# Fitting an antibody to a charged patch on a bacterial oxidase

How does an antibody hold a surface where arginines, aspartates, exposed backbone and hydrophobic side chains sit close together? Covering the greasy parts also strips water from the polar ones, which then need new partners. That is the problem at this site on a pyridoxamine 5'-phosphate oxidase family protein from *Streptomyces canus*.

Target sequence: MSRATVQLPAATRAFLARPHTAAFTTLRPDGTPHVTPVRFTFDAATGLVRVTTRAGTRKARNVLAGGPAARTALCQADGFRWVTLEGRAAVTDDPVRLAEAVRRYTDRYRAQPPAPLDLVVIEIAVDRVLSLNLR

Starting antibody Fv: VH: EVQLQQSGTVLARPGASVKMSCEASGYTYTFVSIHWVKQRPGQGLEWIGAIREYVGLISYIQKFKGKAKLTAVTSTTSVYMELSSLTNEDSAVYYCTLRNLISYTTYWGQGTLVTVSA VL: EIVLTQSPVTLSVTPGDSVSLSCRASRDMDGELHWFQQTSHESPRLLIKYADELQSGIPSRFSGSGSGTDFTLSINSVETEDFGMYFCQQHSGSHNTFGGGTKLEIK

Predicted starting complex, target first:
């Protein structure tokens, strides 16, 4: 998956740097939304969001079913401040990318993610950013 | 075409160890794990554990921790299960299965019969 | 440890009957429950995945339903090749378990 470079204002980067959950939206095969809270990491240098999860979950199956360009949205909100990251998502279990996702998660949340047998990574190439009240 | 070939029948004495193989072909490595299942004669299916060699993860159900050991050889796509300290209770057919972790598509080997007798 | 309880243990029917087999889980499975069939001395085969998704190549007389802790496998108009054992299975990410099975036998 090619990387998209996303330039963010300093206030947006500072808000996203705080460890927090986000509402993650995927579409079921019938087009209806599935929304759950997730922990995530965002790499501003590459524009890549990473979500570690289990392969059998609805969110992972939704991303896979949506095909090579499945669109997703992820919203971190704290009171009236929020940032939504939108982009194309894919599921991977490449060992190098999985290890990087675990490292970044550990850095952000000061704990390793759960590592069940069916651990995978959802990667989102962010191409649109929405925000409000970050100043 | 996905195919799973398991090693042949094993006759063993109590206290011995046995190592059986499962060779998988015709699949891609992504999202795949190999699982082992025990079935004693006239009994149901009992999950032993699984190995996800591509990412280096192994899991066992508690009953089989210390009893079963799963290993893999990446160059030949072979997975092995070793059973130690055999008793009559270990006499069973042992299946390996290949599972896609997302789609849940599952393929079964033909089974390996292990007979433990004094 | 997740326990799957299947009922009935044995179901005796005549070809053409419609039947339902039950699997109850000790906790919410979030739809991650699957059904396998084992006929004669053959290896099991997958019938239903994720509670209600029919596996490719399986006859449409088989269907699955349920959510939470209660799941059902239905066979509409049983055929002679359907007699055998039926197992439900779950995975919790790291561990799998099977139910004890239901034997479908000819009356």
């Amino acid at each position: 998956m090619s990387r998209a470079t996303v330039q963010l204002p300093a206030a947006t980067r500072a808000f996203l740097a705080r460890p927090h959950t986000a509402a993650f939206t995927t579409l079921r095969p019938d087009g209806t939304p599935h929304v759950t809270p997730v922990r995530f990491t965002f790499d501003a240098a590459t524009g890549l969001v990473r979500v570690t999860t289990r392969a059998g979950t609805r969110k992972a199956r939704n991303v896979l079913a949506g095909g090579p360009a499945a669109r997703t949205a992820l919203c971190q909100a704290d009171g009236f401040r929020w940032v939504t990251l939108e982009g194309r998502a894919a599921v991977t279990d490449d060992p190098v990318r999985l290890a990087e996702a675990v490292r970044r998660y550990t850095d952000r949340y000061r704990a390793q993610p759960p590592a069940p047998l069916d651990l995978v990574v959802i990667e989102i190439a962010v191409d649109r950013v929405l925000s409000l009240n970050l100043r | 075409e996905v195919q799973l070939q398991q090693s042949g029948t094993v006759l063993a004495r109590p206290g011995a160890s046995v190592k059986m193989s499962c060779e998988a072909s015709g699949y891609t490595y992504t999202f795949v794990s190999i699982h082992w299942v025990k079935q004693r004669p006239g009994q149901g299916l009992e999950w032993i554990g699984a190995i996800r060699e591509y990412v280096g993860l192994i899991s066992y159900i508690q009953k089989f921790k210390g009893k079963a050991k799963l290993t893999a050889v990446t160059s030949t796509t072979s997975v092995y299960m070793e059973l130690s300290s055999l008793t009559n209770e270990d006499s069973a057919v042992y299946y390996c299965t290949l599972r896609n972790l997302i789609s849940y598509t599952t393929y079964w080997g033909q089974g390996t019969l292990v007979t433990v007798s004094a | 440890e997740i326990v799957l309880t299947q009922s009935p243990v044995t179901l005796s029917v005549t070809p053409g009957d419609s039947v339902s087999l039950s699997c109850r889980a000790s906790r919410d499975m979030d739809g991650e429950l699957h059904w396998f069939q084992q006929t004669s001395h053959e290896s099991p085969r997958l019938l239903i995945k994720y509670a209600d998704e029919l596996q490719s190549g399986i006859p449409s007389r088989f269907s699955g339903s349920g959510s939470g802790t209660d799941f059902t496998l239905s066979i509409n108009s049983v055929e002679t090749e359907d007699f055998g054992m039926y197992f439900c299975q779950q995975h919790s990410g790291s561990h799998n378990t099977f139910g004890g099975g239901t034997k479908l036998e000819i009356k």

All structures and outcomes here come from computation, not experiment. A script makes each candidate by changing the incumbent, the best design so far. H: and L: mark the antibody's heavy and light chains, target residues have no prefix, and numbering is sequential along each chain.

## The heavy chain around D93

What does H:F31->P/H:Y54->W/H:I58->V/L:S94->N do? In CDR-H1, H:F31 lies against V91, T92, D93 and V120, while H:Y54 in CDR-H2 covers D93 through P95. The candidate comes out far behind in the prediction. Tryptophan finds no lasting contact, and the backbone hydrogen bond from H:31 to D93 disappears, plausibly because proline has no amide hydrogen.

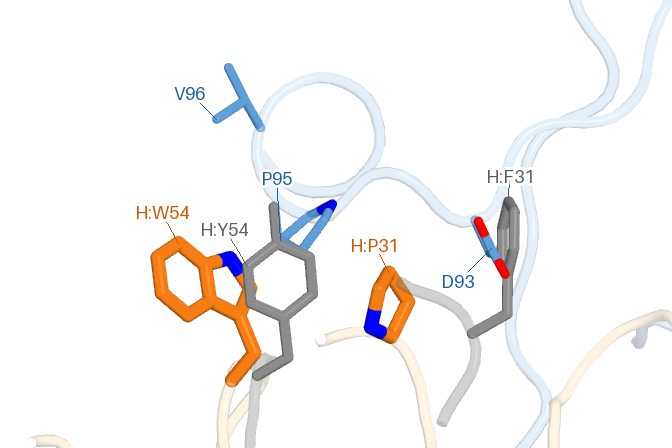
H:F31->P/H:Y54->W near D93 and P95, with the old binder laid onto the new pose, old side chains gray, new ones orange and target residues blue. Each close-up shows one of several predicted models, with close polar atoms joined by dashes; some don't hold up in repeat predictions, and the text doesn't count them.

How do smaller side chains fare at those two heavy-chain sites, in H:F31->L/H:Y54->S/L:M29->A/L:S94->D? The set is predicted to impair binding greatly. H:S54 hydrogen-bonds to D93 but leaves D94 and P95, and L:D94 loses serine's bond to the L117 backbone. Either loss could contribute.

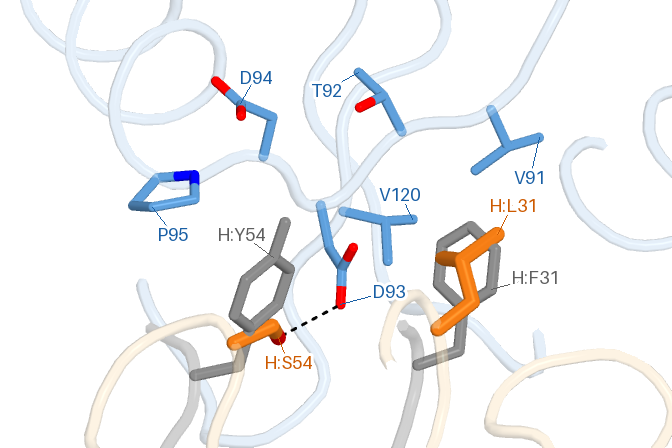
H:F31->L/H:Y54->S beside V91 through P95 and V120.

What about H:T30->S/H:R52->N/L:S92->G? H:R52 forms a salt bridge with D93 and hydrogen-bonds to the backbone of L117 and L119. These changes are predicted to be deleterious. Asparagine keeps only the L117 bond, and a new bond from H:S30 to D93 apparently cannot compensate.

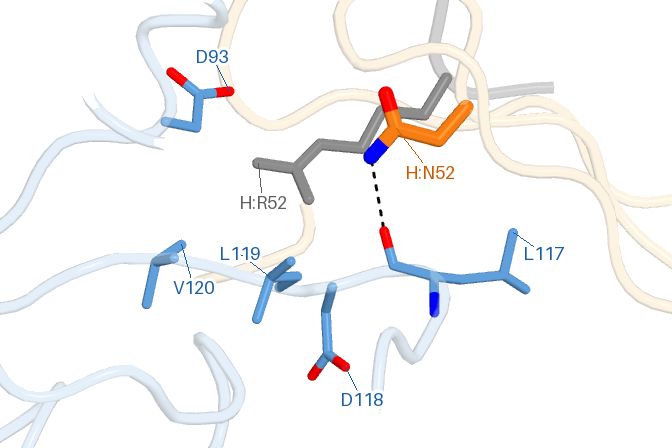
H:R52->N with D93 and L117 through V120.

## The light chain and its heavy-chain neighbors

Does L:A51->V/L:Q55->A/L:H95->F matter? None of the original residues touches the target steadily. The predicted effect is neutral, which fits replacements that also stay out of contact.

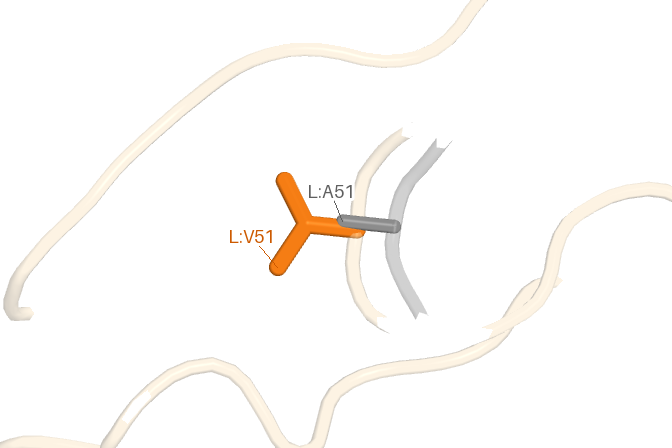
L:A51->V, with no target residue near enough to draw.

What follows from H:F31->L/L:E32->F/L:G93->P? H:F31 covers the V91 region, L:E32 in CDR-L1 pairs with R54, and L:G93 in CDR-L3 grazes R54 and the P116 loop. This candidate is predicted to improve binding and becomes the incumbent. L:F32 lies against R54, G56 and T57, while L:P93 meets R54 and P116 and bonds backbone to backbone with L117. H:L31 preserves the bond to D93. Broader packing and a stiffer loop may outweigh the lost salt bridge, though no change is isolated.

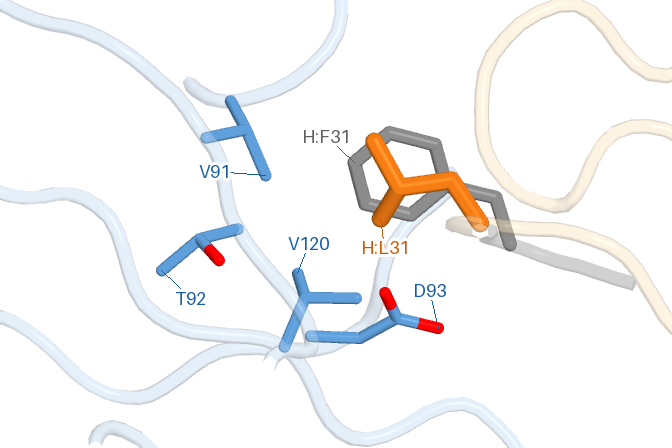
H:F31->L beside V91, T92, D93 and V120.

How does L:Q55->A/L:H91->S/L:S92->G compare? L:H91 and L:S92 both hydrogen-bond to R54 through their backbones. The prediction is essentially level. Those bonds survive, presumably because they do not need the original side chains.

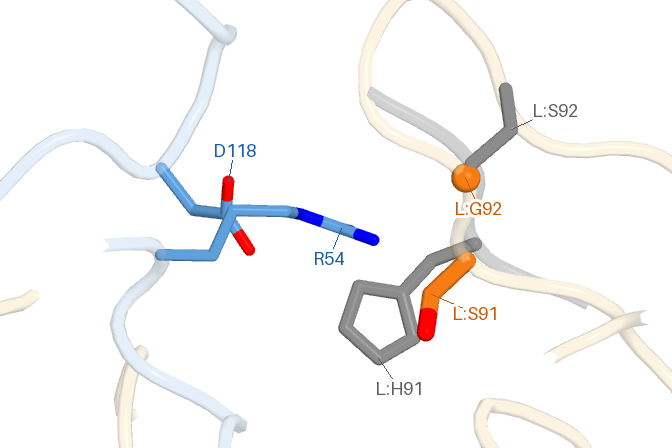
L:H91->S/L:S92->G near R54 and D118.

## CDR-H3 and the loops around it

What happens with H:R52->F/H:I102->L/L:P93->N? Alongside the arginine at D93 and the proline at P116, this alters H:I102, which nestles among A55, R61, L64 and V91. Predicted binding falls sharply. The pose shifts, leucine moves toward D93 and V120, and the H:52 salt bridge and L:93 backbone bond vanish, leaving several possible causes.

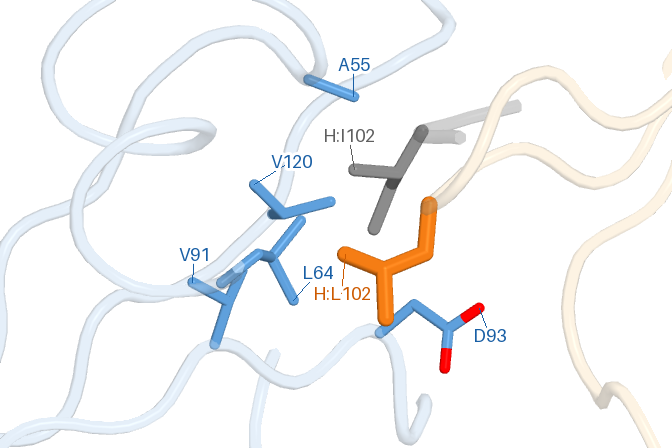
H:I102->L among A55, L64, V91 and D93, with the old binder laid onto the new pose.

Where does H:I102->M/L:F32->N/L:H91->Y land? The isoleucine occupies the L64 patch, and both light-chain residues engage R54. It lands far behind in the prediction. Methionine still reaches the patch, but L:N32 only brushes R54 and L:Y91 trades its bond for contact with D118, so the light-chain losses may be responsible.

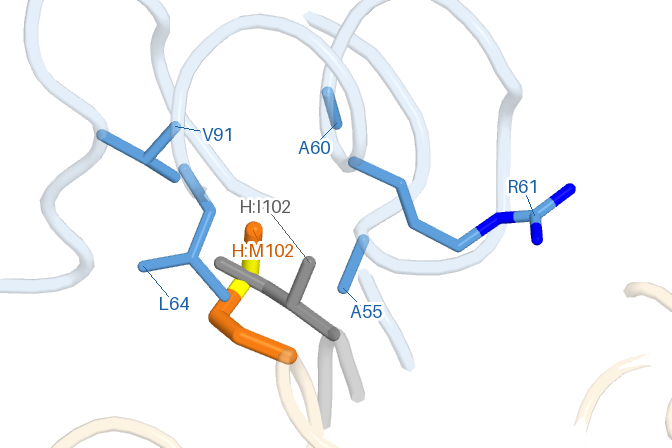
H:I102->M among A55, A60, R61, L64 and V91.

And H:R52->M/H:S59->I/L:Y50->I/L:S92->Y? In order, the old residues touch D93, L117, the G56 and R61 pair, and R54. The combination is predicted to be strongly deleterious. No reliable bound arrangement emerges, so contacts cannot explain the result.

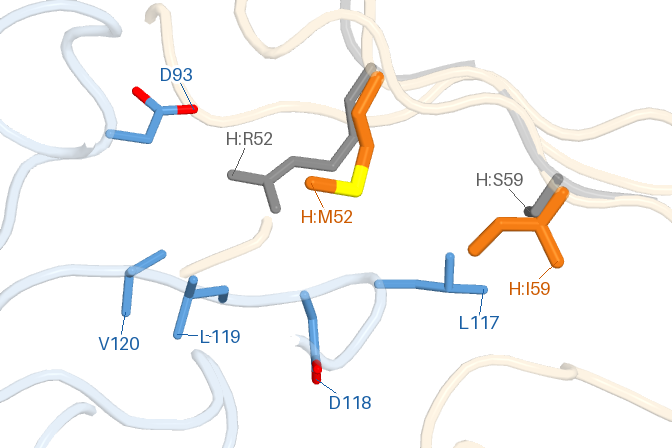
H:R52->M/H:S59->I near D93 and L117, with the variant laid onto the earlier design's pose.

What is the effect of H:L57->I/L:F32->Y/L:P93->E? H:L57 skims L117, while the other two rest against R54. The set is predicted to be neutral. Tyrosine keeps a ring against R54 and G56, and glutamate retains proline's contacts, suggesting that proline is not essential.

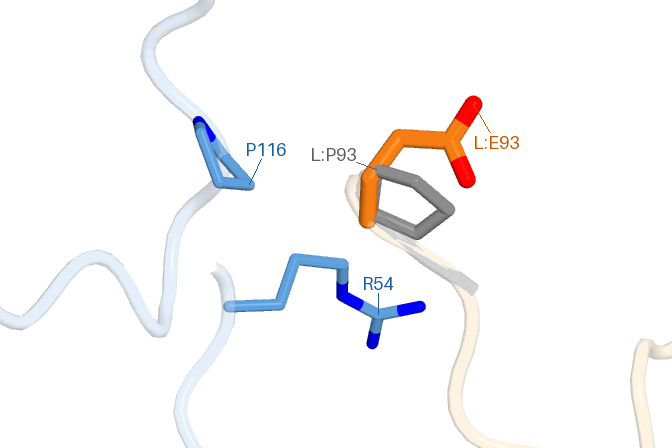
L:P93->E beside R54 and P116.

What if side chains shrink, as in H:Y54->S/H:I102->V/L:S92->G/L:P93->A? H:Y54 covers D93 through P95, H:I102 reaches V91, and the light-chain pair meets R54. The prediction puts this candidate behind. Serine bonds only to D93, valine falls short of V91, and alanine leaves R54, so lost packing is a likely cause.

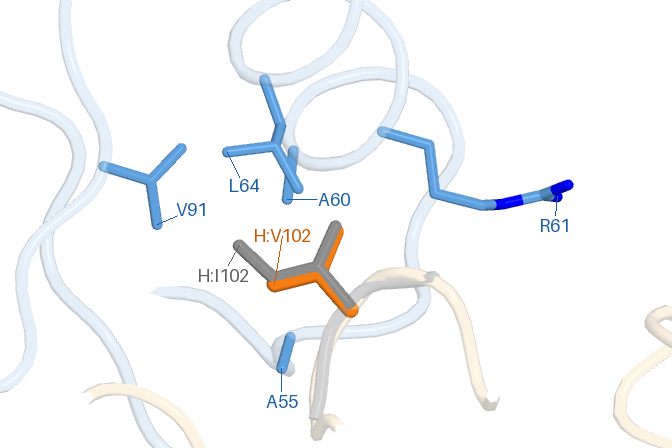
H:I102->V with A55, R61, L64 and V91.

How does H:Y54->S/L:F32->E/L:S92->G/L:H95->P fare? The outgoing tyrosine sits by D94 and P95, the phenylalanine by R54, G56 and T57. Binding is predicted to be severely impaired. Glutamate restores the R54 salt bridge, but the pose shifts and H:L31 loses its bond to D93. Charge pairing seems a poor substitute for these rings.

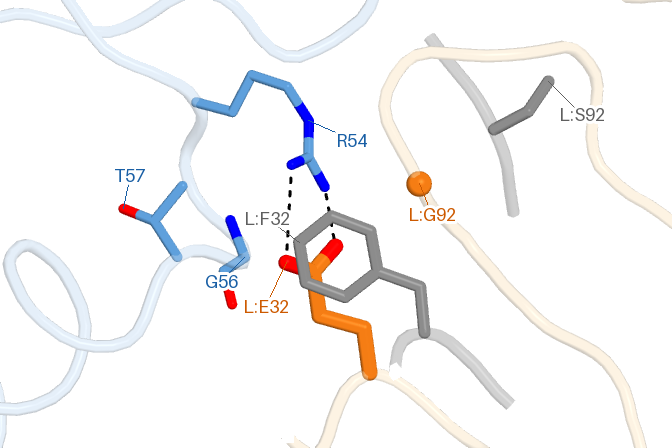
L:F32->E/L:S92->G near R54, G56 and T57.

## Between D93 and D118

What comes of H:L31->K/H:S59->I/H:S103->M/L:Y50->L? H:L31 lies along V91 through D93, and L:Y50 against G56 and R61. The changes are predicted to impair binding. In a shifted pose, lysine pairs with D93 while H:R52 loses that bridge, suggesting competition for the carboxylate.

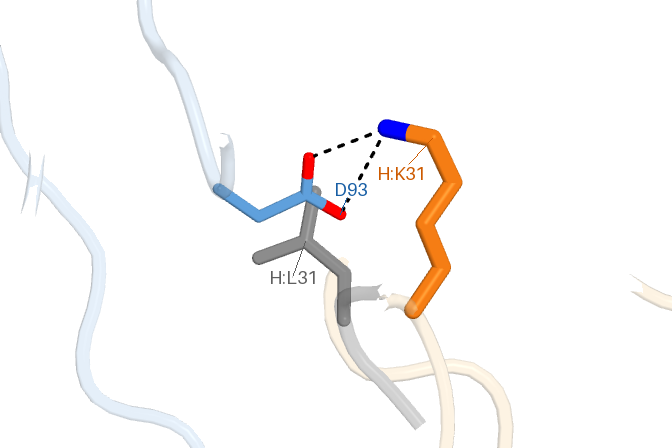
H:L31->K beside D93, with the old binder laid onto the new pose.

How about H:R52->L/H:L101->I/H:I102->L/L:S94->G? H:R52 links D93 to the L117 loop and H:I102 covers the L64 patch, while the others make only glancing contact. This candidate trails far behind in the prediction. The antibody shifts, H:L102 again leaves L64, and H:L52 cannot supply arginine's polar bonds. Both losses probably matter.

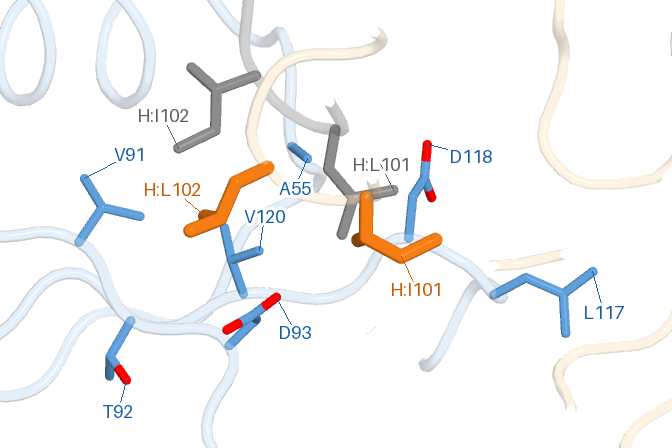
H:I102->L/H:L101->I near A55, V91, D93 and D118.

What does H:L31->I/H:L101->R/L:H91->F/L:P93->V bring? H:L101 sits loosely near D93, while the other three bond through their backbones to D93, R54 and L117, respectively. A large loss of binding is predicted. H:R101 bridges D93 and D118 and bonds to L119, but the pose moves and H:R52 loses those same partners. The new arginine seems to displace the existing one.

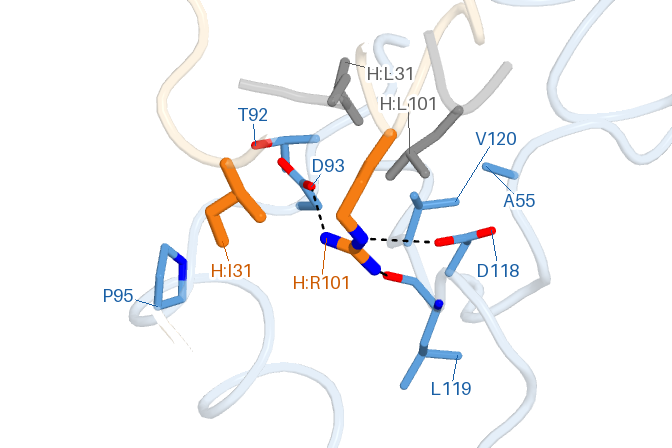
H:L101->R/H:L31->I near D93, P95, D118 and L119.

## CDR-H3 and the R54 edge

Where does H:S103->T/H:Y104->F/L:H91->S/L:S92->G stand? H:S103 grazes L64, H:Y104 has no stable contact, and the light-chain pair bonds to R54. It comes out ahead in the prediction and becomes the incumbent. No new contact explains the gain. The light-chain changes appeared earlier in a neutral candidate, which points tentatively to the heavy-chain pair, perhaps through the shape of CDR-H3.

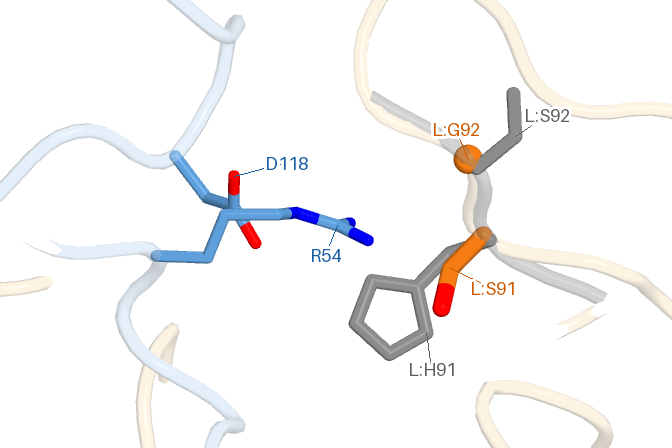
L:H91->S/L:S92->G beside R54 and D118.

What results from H:L101->V/H:I102->T/L:F32->Y? H:L101 touches lightly, H:I102 spans A55, R61, L64 and V91, and L:F32 covers R54. The set is predicted to be deleterious. Threonine gives up A55 and R61 and bonds to D93, which loses its bonds to H:L31 and H:R52. Since L:Y32 was tolerated before, the CDR-H3 changes are the likelier cause.

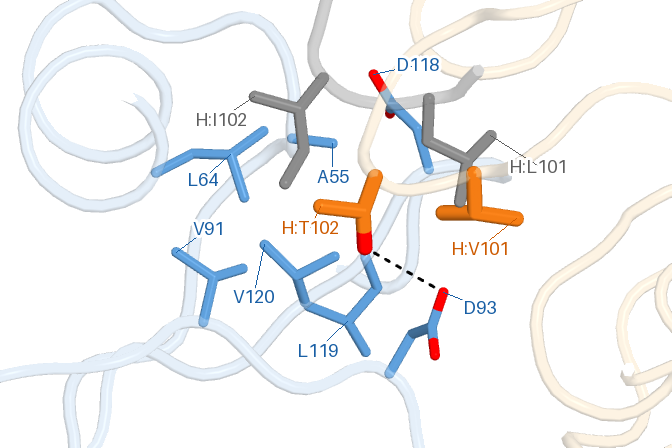
H:I102->T/H:L101->V among L64, V91, D93 and D118.

## The whole interface

The best design carries H:F31->L/L:E32->F/L:G93->P and H:S103->T/H:Y104->F/L:H91->S/L:S92->G. It has a confidently modelled interface and comes out far ahead of the start in the prediction.

Its sequence: VH: EVQLQQSGTVLARPGASVKMSCEASGYTYTLVSIHWVKQRPGQGLEWIGAIREYVGLISYIQKFKGKAKLTAVTSTTSVYMELSSLTNEDSAVYYCTLRNLITFTTYWGQGTLVTVSA VL: EIVLTQSPVTLSVTPGDSVSLSCRASRDMDGFLHWFQQTSHESPRLLIKYADELQSGIPSRFSGSGSGTDFTLSINSVETEDFGMYFCQQSGPSHNTFGGGTKLEIK

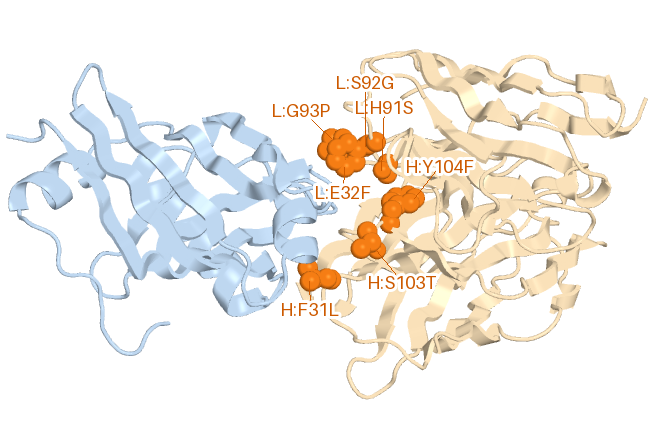
The final complex, with the target pale blue, the binder pale orange and side chains that differ from the start as orange spheres.

Because the changes come in groups, preferences at single positions are inferences. On the heavy chain, the predictions favor arginine at H:52 to join D93 to the L117 and L119 backbone, leucine or phenylalanine at H:31 with its backbone bonded to D93, tyrosine at H:54 over D94 and P95, and isoleucine at H:102 against L64 and V91.

On the light chain, they favor an aromatic ring at L:32 against R54, with CDR-L3 backbone bonds to R54 and L117. Small residues suffice at L:91 and L:92, and proline or glutamate suits L:93. L:Y50 and L:E53 complete the modelled interface at R61.

The predictions disfavor proline at H:31, shrinking H:Y54, replacing H:R52 or H:I102, and adding positive charges at H:31 or H:101 that could compete for D93.